The surface this nanobody covers is a mostly helical face of a plasmid stabilization protein from Azospirillaceae, together with the loop at its N-terminus. Acidic side chains lie there among tyrosines and aliphatic residues.

The target sequence is: MNYSVAPLVLDDLDEIYAYVEDIEDENGADVVIDDLYNAFAKISSSPGMGHRRQDLTDHDVFFWTALKRYAVVYRKTSPIAIVRVIPWRRMEPVLLTAAGGFRI

The starting nanobody, numbered sequentially along its chain, is: DVQLVESGGGVVQPGGSLRLSCVASGYAFKNDWFGWYRQAPGKEREKVAHIFPYMLARYADSAKGRFTISRDESKNTVYLQMNSLRPEDTAAYYCRARLINNSIDYWGQGTLVTVSS

Structure prediction before any mutation:
Amino acid sequence: MNYSVAPLVLDDLDEIYAYVEDIEDENGADVVIDDLYNAFAKISSSPGMGHRRQDLTDHDVFFWTALKRYAVVYRKTSPIAIVRVIPWRRMEPVLLTAAGGFRI
Amino acid sequence: DVQLVESGGGVVQPGGSLRLSCVASGYAFKNDWFGWYRQAPGKEREKVAHIFPYMLARYADSAKGRFTISRDESKNTVYLQMNSLRPEDTAAYYCRARLINNSIDYWGQGTLVTVSS
């Protein structure tokens, strides 16, 4: 199943990789990135699994939790568009509403 | 069965350039990632660069600004463009492919790069 990846996702993945490499090791970071790409494929094949979060954003996007800690944010377009990957613990109202909003 | 074959190594003067190639066979690569590693005599193997699906690349500090990893899916090939080479870049260079679904690594046999005057 095809999906597209927005440019900001690459920055998001780079930040996640660097963080996990620092607190674990290179192998831990490799595995996390593998699992995130597997989540993108899963979303692409079953896009109804995610939910809207209108308490977080007015954008037409859906949220899926990967690895129990990352919000994978996507649009139900054709192909499915992965637009952000953000750790839930870093999900702040400022990121989603005030400081330029949820950039896509 | 996956095979990786590196080529493009050689002897070059400091400040020179080389382009390494890694040809993959035995699979259609699209959702896998690749890396280049090197091992100098008497040292541990170290990561130089890797490229994730959808062309996200990361580099070791020693390679940033000088090396570029890229891939050509039509040729099932991954490249490492090495510019501004220094004597400390002398090493055997190895290609790595990681199959995301299986978390299985494949390694090439290596290609030798020697940077000396």

All structures and binding outcomes described here come from computation, not measurement. At the outset, the binder's CDR2 lies across target Tyr17, Ile33 and Tyr37 and reaches the N-terminal loop, while CDR3 meets Asp34. Each mutant is made from, and compared with, the working design, meaning the best so far.

The CDR2 mutant H50F, P53W scores below the starting design. Binder His50 had rested against target Tyr17, and Pro53 against Tyr37, to which its backbone also made a hydrogen bond. The mutant cannot be placed reliably on the target. Larger rings may crowd the site, or the loop may need proline's rigidity.

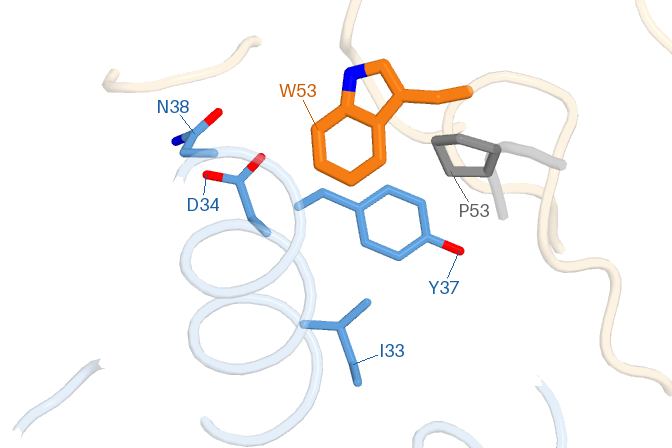
P53W near target Ile33, Asp34, Tyr37 and Asn38, with the old side chain gray, the new one orange and the target blue. Each close-up shows one of several predicted models, with close polar atoms joined by dashes; the discussion ignores those that don't recur across predictions.

With L56I in CDR2 and R98S and I100T in CDR3, predicted affinity decreases. Binder Leu56 had touched target Leu10, Arg98 had formed a salt bridge with Asp34, and Ile100 had lain against Asp34 and Tyr37. The new pose is too uncertain to read, although serine clearly cannot supply the lost charge.

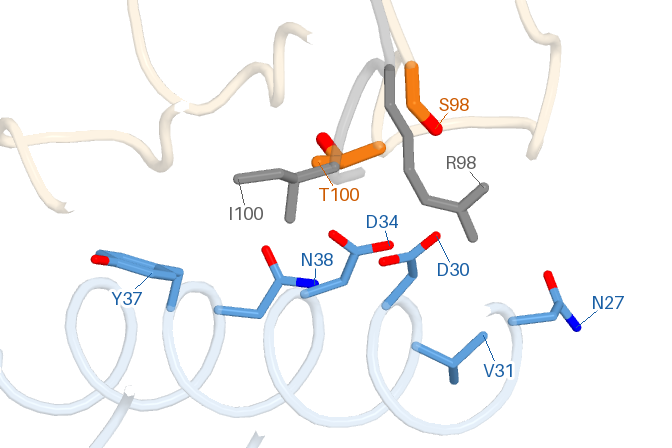
I100T and R98S, overlaid on the earlier pose, near target Asp30, Asp34 and Tyr37.

Pairing Y54F with I100L leaves the score about level. Without its hydroxyl, binder residue 54 loses a hydrogen bond to the backbone of target Tyr3, but the ring stays against Tyr3 and Val5 and adds Tyr37. Binder Leu100 keeps only Asp34, and the binder's Trp33 and Arg96 let go of target Asp30. The hydroxyl appears dispensable.

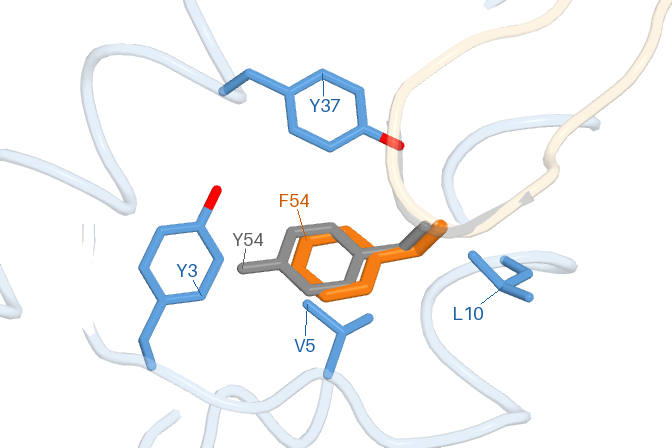
Y54F among target Tyr3, Val5, Leu10 and Tyr37.

L56F with I100L also makes little difference to predicted affinity. Binder residue 56 moves from target Leu10 to Leu13 and Asp14, and residue 100 from Asp34 and Tyr37 to Asn38. Contacts are traded without evident gain, so the starting design stays.

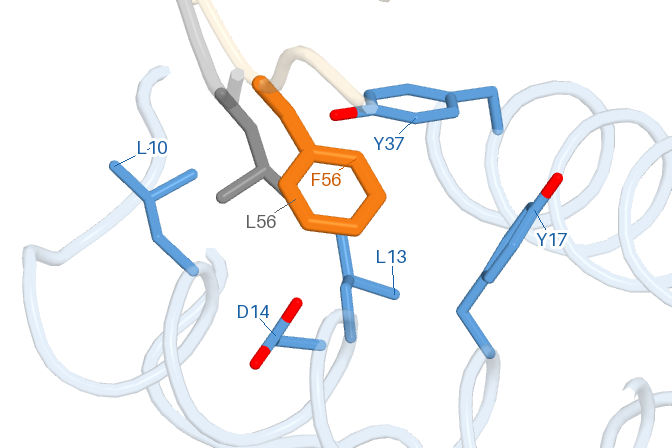
L56F beside target Leu10, Leu13, Asp14 and Tyr17.

The CDR2 mutant F52R, Y54F scores above the starting design and becomes the working design. Binder Phe52 had sat against target Tyr17, Ile33 and Tyr37. Arginine keeps Ile33 and forms salt bridges with Asp30 and Asp34, whose spacing, one helical turn, lets a single guanidinium group reach both. Binder Phe54 trades the tyrosine's hydrogen bond for contacts with target Met1 and Tyr37, and binder Met55 settles against Tyr17 and Ile33. The new charge pairing is a plausible cause, though the two mutations are not separated.

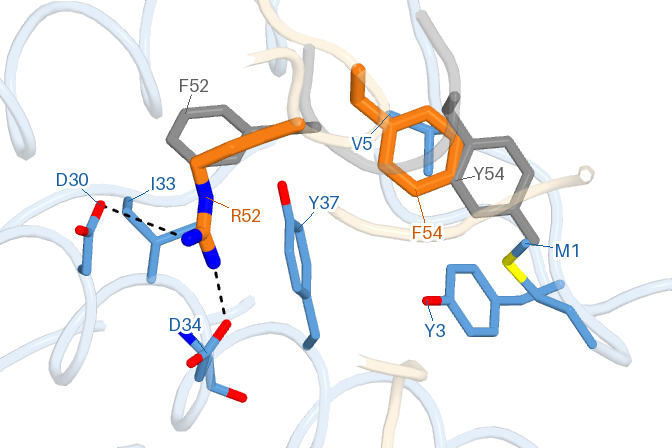
F52R and Y54F with target Met1, Tyr3, Val5, Asp30, Ile33, Asp34 and Tyr37.

Predicted affinity decreases when W33Y in CDR1 is combined with R52W. Binder residue 33 only grazes target Asp30, before and after. Trp52 spreads over target Asp30, Ile33, Asp34 and Tyr37 and hydrogen-bonds to Asp30, but both salt bridges vanish, and binder Phe54 slips off Tyr3. Broader packing seems a poor substitute for charge here.

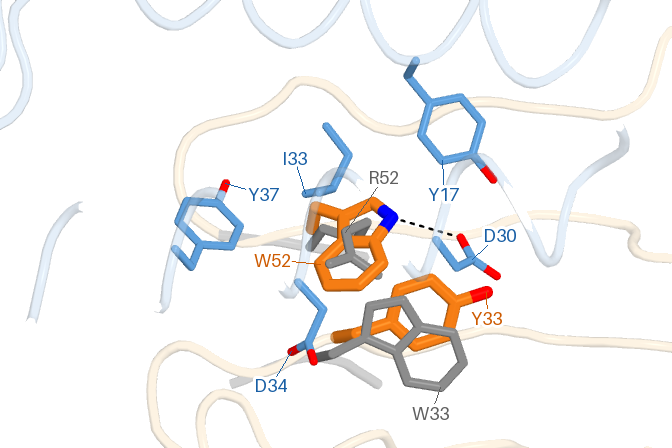
R52W and W33Y near target Asp30, Ile33, Asp34 and Tyr37.

L56F together with I100D increases predicted affinity, and both are carried forward. Binder Leu56 had only brushed target Asp14, whereas the larger phenylalanine lies against Leu10, Asp11 and Asp14. Binder Asp100 gives up isoleucine's contact with Tyr37 and finds no lasting partner, while Arg52 gains a hydrogen bond to the backbone of target Asp30. The ring's wider reach may help, but L56F brought no gain in its earlier setting, so context probably matters.

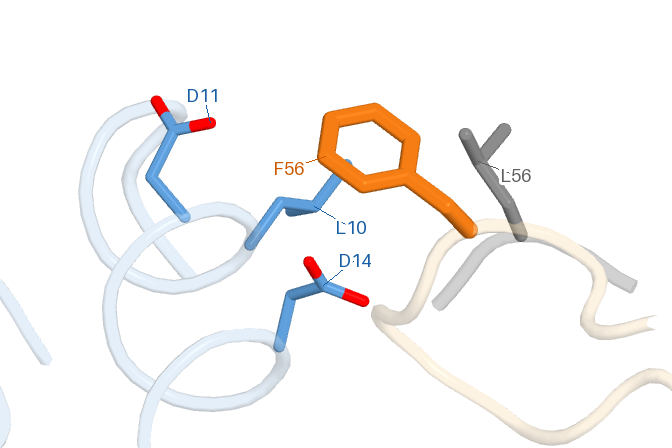
L56F against target Leu10, Asp11 and Asp14.

The mutant M55N, D100L, N101G scores above the working design and replaces it. Binder Asn55 abandons methionine's contacts with target Leu13, Tyr17 and Ile33. Leu100 just reaches target Asn38, and residue 101 makes no stable contact in either form. The gains appear nearby: binder Phe56 shifts from Leu10 and Asp11 onto Leu13 and Ile33, and Arg52 meets Tyr37. Removing methionine may make room for the ring, and removing aspartate may ease repulsion from the acidic face.

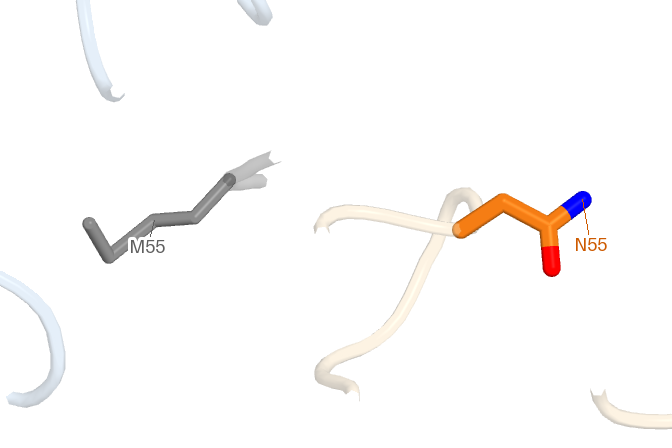
M55N, with the old binder overlaid on the new pose and no target residue near enough to draw.

R52K alone decreases predicted affinity sharply. Lysine retains the binder's salt bridges to target Asp30 and Asp34 and its contacts with Ile33 and Tyr37, but loses the hydrogen bond to the Asp30 backbone. Positive charge is evidently not enough. Arginine's flat guanidinium can donate hydrogen bonds over a wider span, which probably suits this cluster of acceptors.

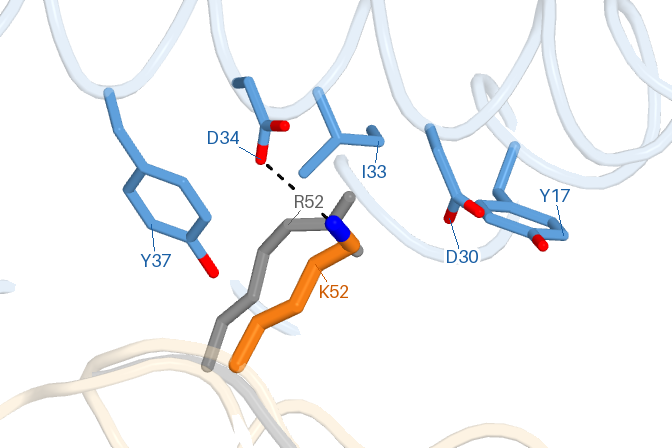
R52K with target Asp30, Ile33, Asp34 and Tyr37.

W33H with F54L scores far below the working design. Binder His33 gains a hydrogen bond to target Asp34, where tryptophan had only skimmed Asp30. Leu54 holds target Met1 and Val5 but loses Tyr3 and Ser4, and the framework's Lys47 loses its salt bridge to target Glu26. A looser hold on the N-terminal loop may outweigh the new bond.

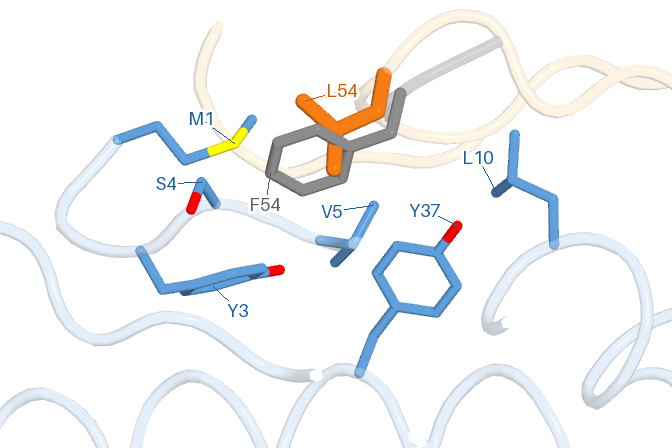
F54L near target Met1, Tyr3, Ser4 and Val5.

The single CDR3 mutation D105S increases predicted affinity and joins the working design. Neither side chain stays in contact with the target, but the backbone of binder Gly101 now hydrogen-bonds to target Asp34. The effect seems indirect, perhaps a resettled loop or less negative charge facing an acidic partner.

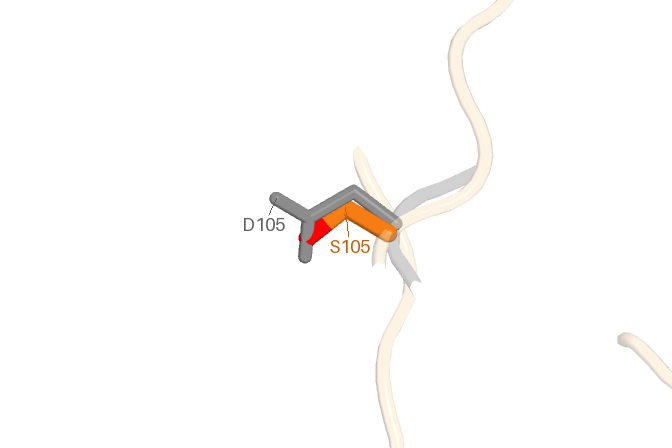
D105S, with no target residue close enough to be shown.

A steep decrease in predicted affinity follows R98K with L100F. Binder Lys98 preserves the salt bridge to target Asp34. Phe100 keeps Tyr37 but loses leucine's contact with Asp34, and the bond from binder Gly101 disappears. Either mutation could disturb the fit of CDR3 around that aspartate.

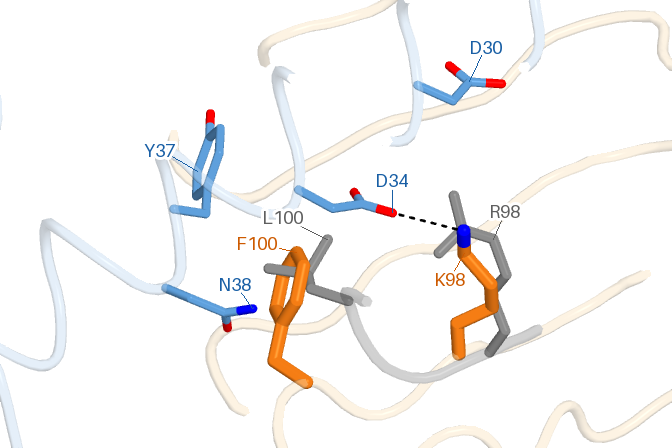
L100F and R98K near target Asp30, Asp34, Tyr37 and Asn38.

The CDR2 mutant F56W, R58L falls far below the working design. Binder Trp56 adds packing against target Leu10 and Tyr17, with hydrogen bonds to Asp14 and the Leu10 backbone. Leu58 still touches Tyr17 but cannot replace arginine's salt bridges to Asp14 and Glu21, and CDR3 also loses contacts. The missing charge is a likely cause, though tryptophan's bulk may contribute.

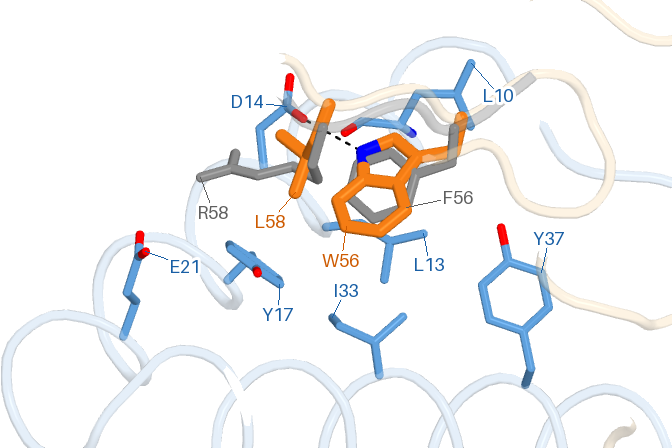
F56W and R58L among target Leu10, Leu13, Asp14, Tyr17 and Glu21.

For P53F with F54I, predicted affinity decreases greatly. Binder Pro53 had engaged target Met1 and Tyr37, and Phe54 had covered Met1, Tyr3, Ser4 and Val5. No dependable pose emerges. Both aromatic replacements of the proline have this result, although neither is made alone.

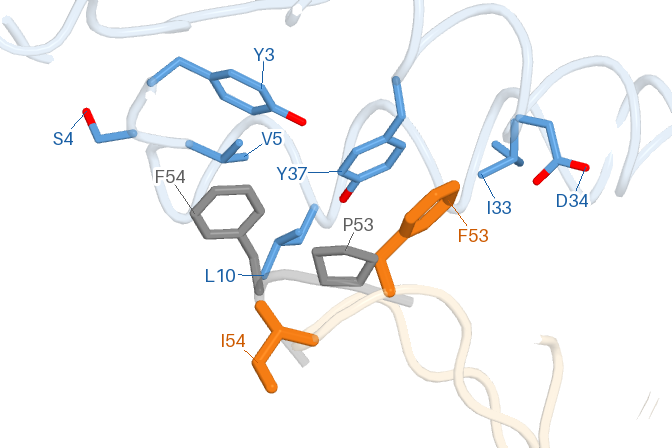
P53F and F54I near target Tyr3, Ser4, Val5 and Tyr37.

On its own, W33Y scores about the same as the working design and is not kept. Binder Trp33 lightly touches target Asp30 and Asp34, and tyrosine only Asp30. This tolerance suggests that R52W caused the earlier decrease seen with the pair.

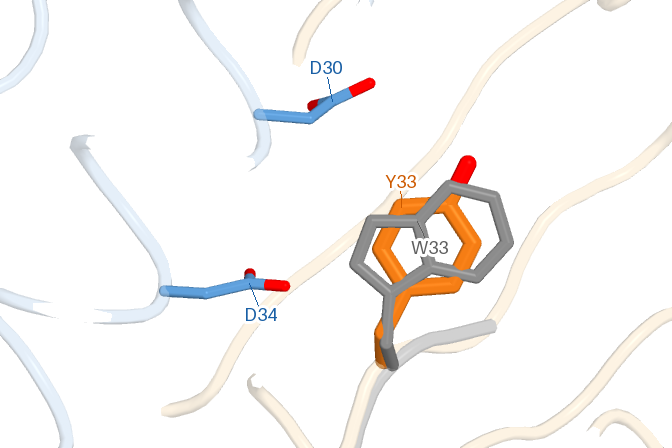
W33Y beside target Asp30 and Asp34.

F54L by itself decreases predicted affinity markedly. Leucine keeps target Met1, Tyr3 and Val5, loses Ser4 and adds Tyr37 and Phe40, while binder Pro53 leaves Met1 and Gly101 loses its bond to Asp34. The contacts do not fully explain so large a fall. A flat ring may seat the loop better than a branched chain, and this mutation could also account for the decrease alongside W33H.

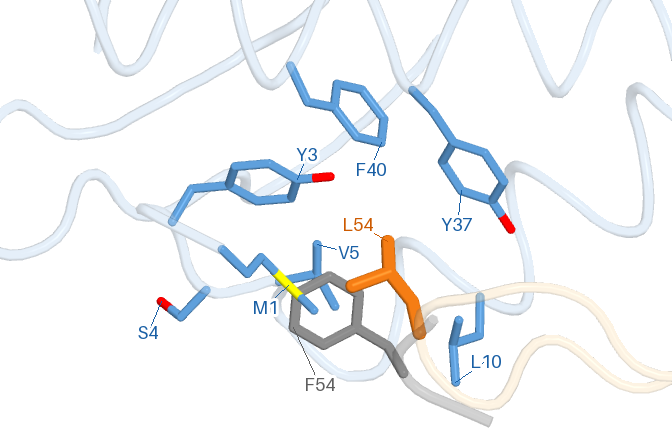
F54L among target Met1, Tyr3, Ser4, Val5, Tyr37 and Phe40.

The best design overall carries F52R, Y54F, M55N, L56F, I100L, N101G and D105S. It scores far above the start, and its interface is modelled with confidence.

Its sequence is: DVQLVESGGGVVQPGGSLRLSCVASGYAFKNDWFGWYRQAPGKEREKVAHIRPFNFARYADSAKGRFTISRDESKNTVYLQMNSLRPEDTAAYYCRARLLGNSISYWGQGTLVTVSS

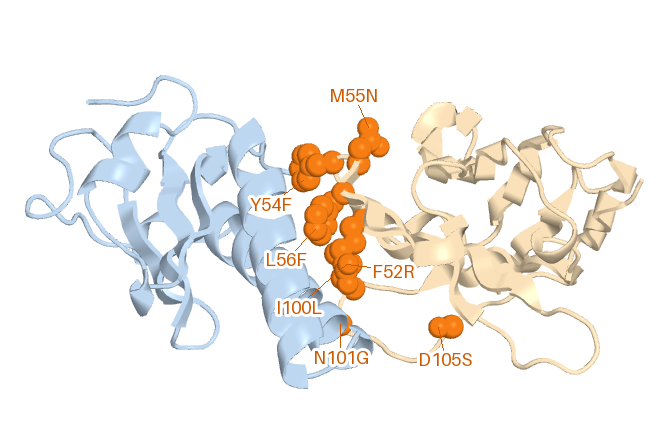
The final complex, with the target pale blue, the binder pale orange and side chains that differ from the start as orange spheres.

Against this target, the predictions favor a binder that meets the acidic helices with positive charge and covers the neighboring nonpolar patches with rings. Single mutations give the clearest guidance: arginine at binder position 52 for target Asp30 and Asp34, an aromatic ring at 54 for the N-terminal loop, and serine over aspartate at 105.

Evidence from combined mutations supports keeping binder Arg58 for target Asp14 and Glu21, Pro53 against Tyr37, and Phe56 over Leu13 and Ile33. It also supports Arg98, Leu100 and Gly101 in CDR3 around target Asp34. Binder His50 on Tyr17 and Lys47 between Glu26 and Asp30 complete the modelled interface, while position 33 accepts tryptophan or tyrosine.

The predictions argue against lysine or tryptophan at binder position 52 and leucine at 54 and, less directly, against bulky rings at 53 or losing the arginines at 58 and 98. Added contacts alone are a poor guide, since several mutants gain them and still score lower.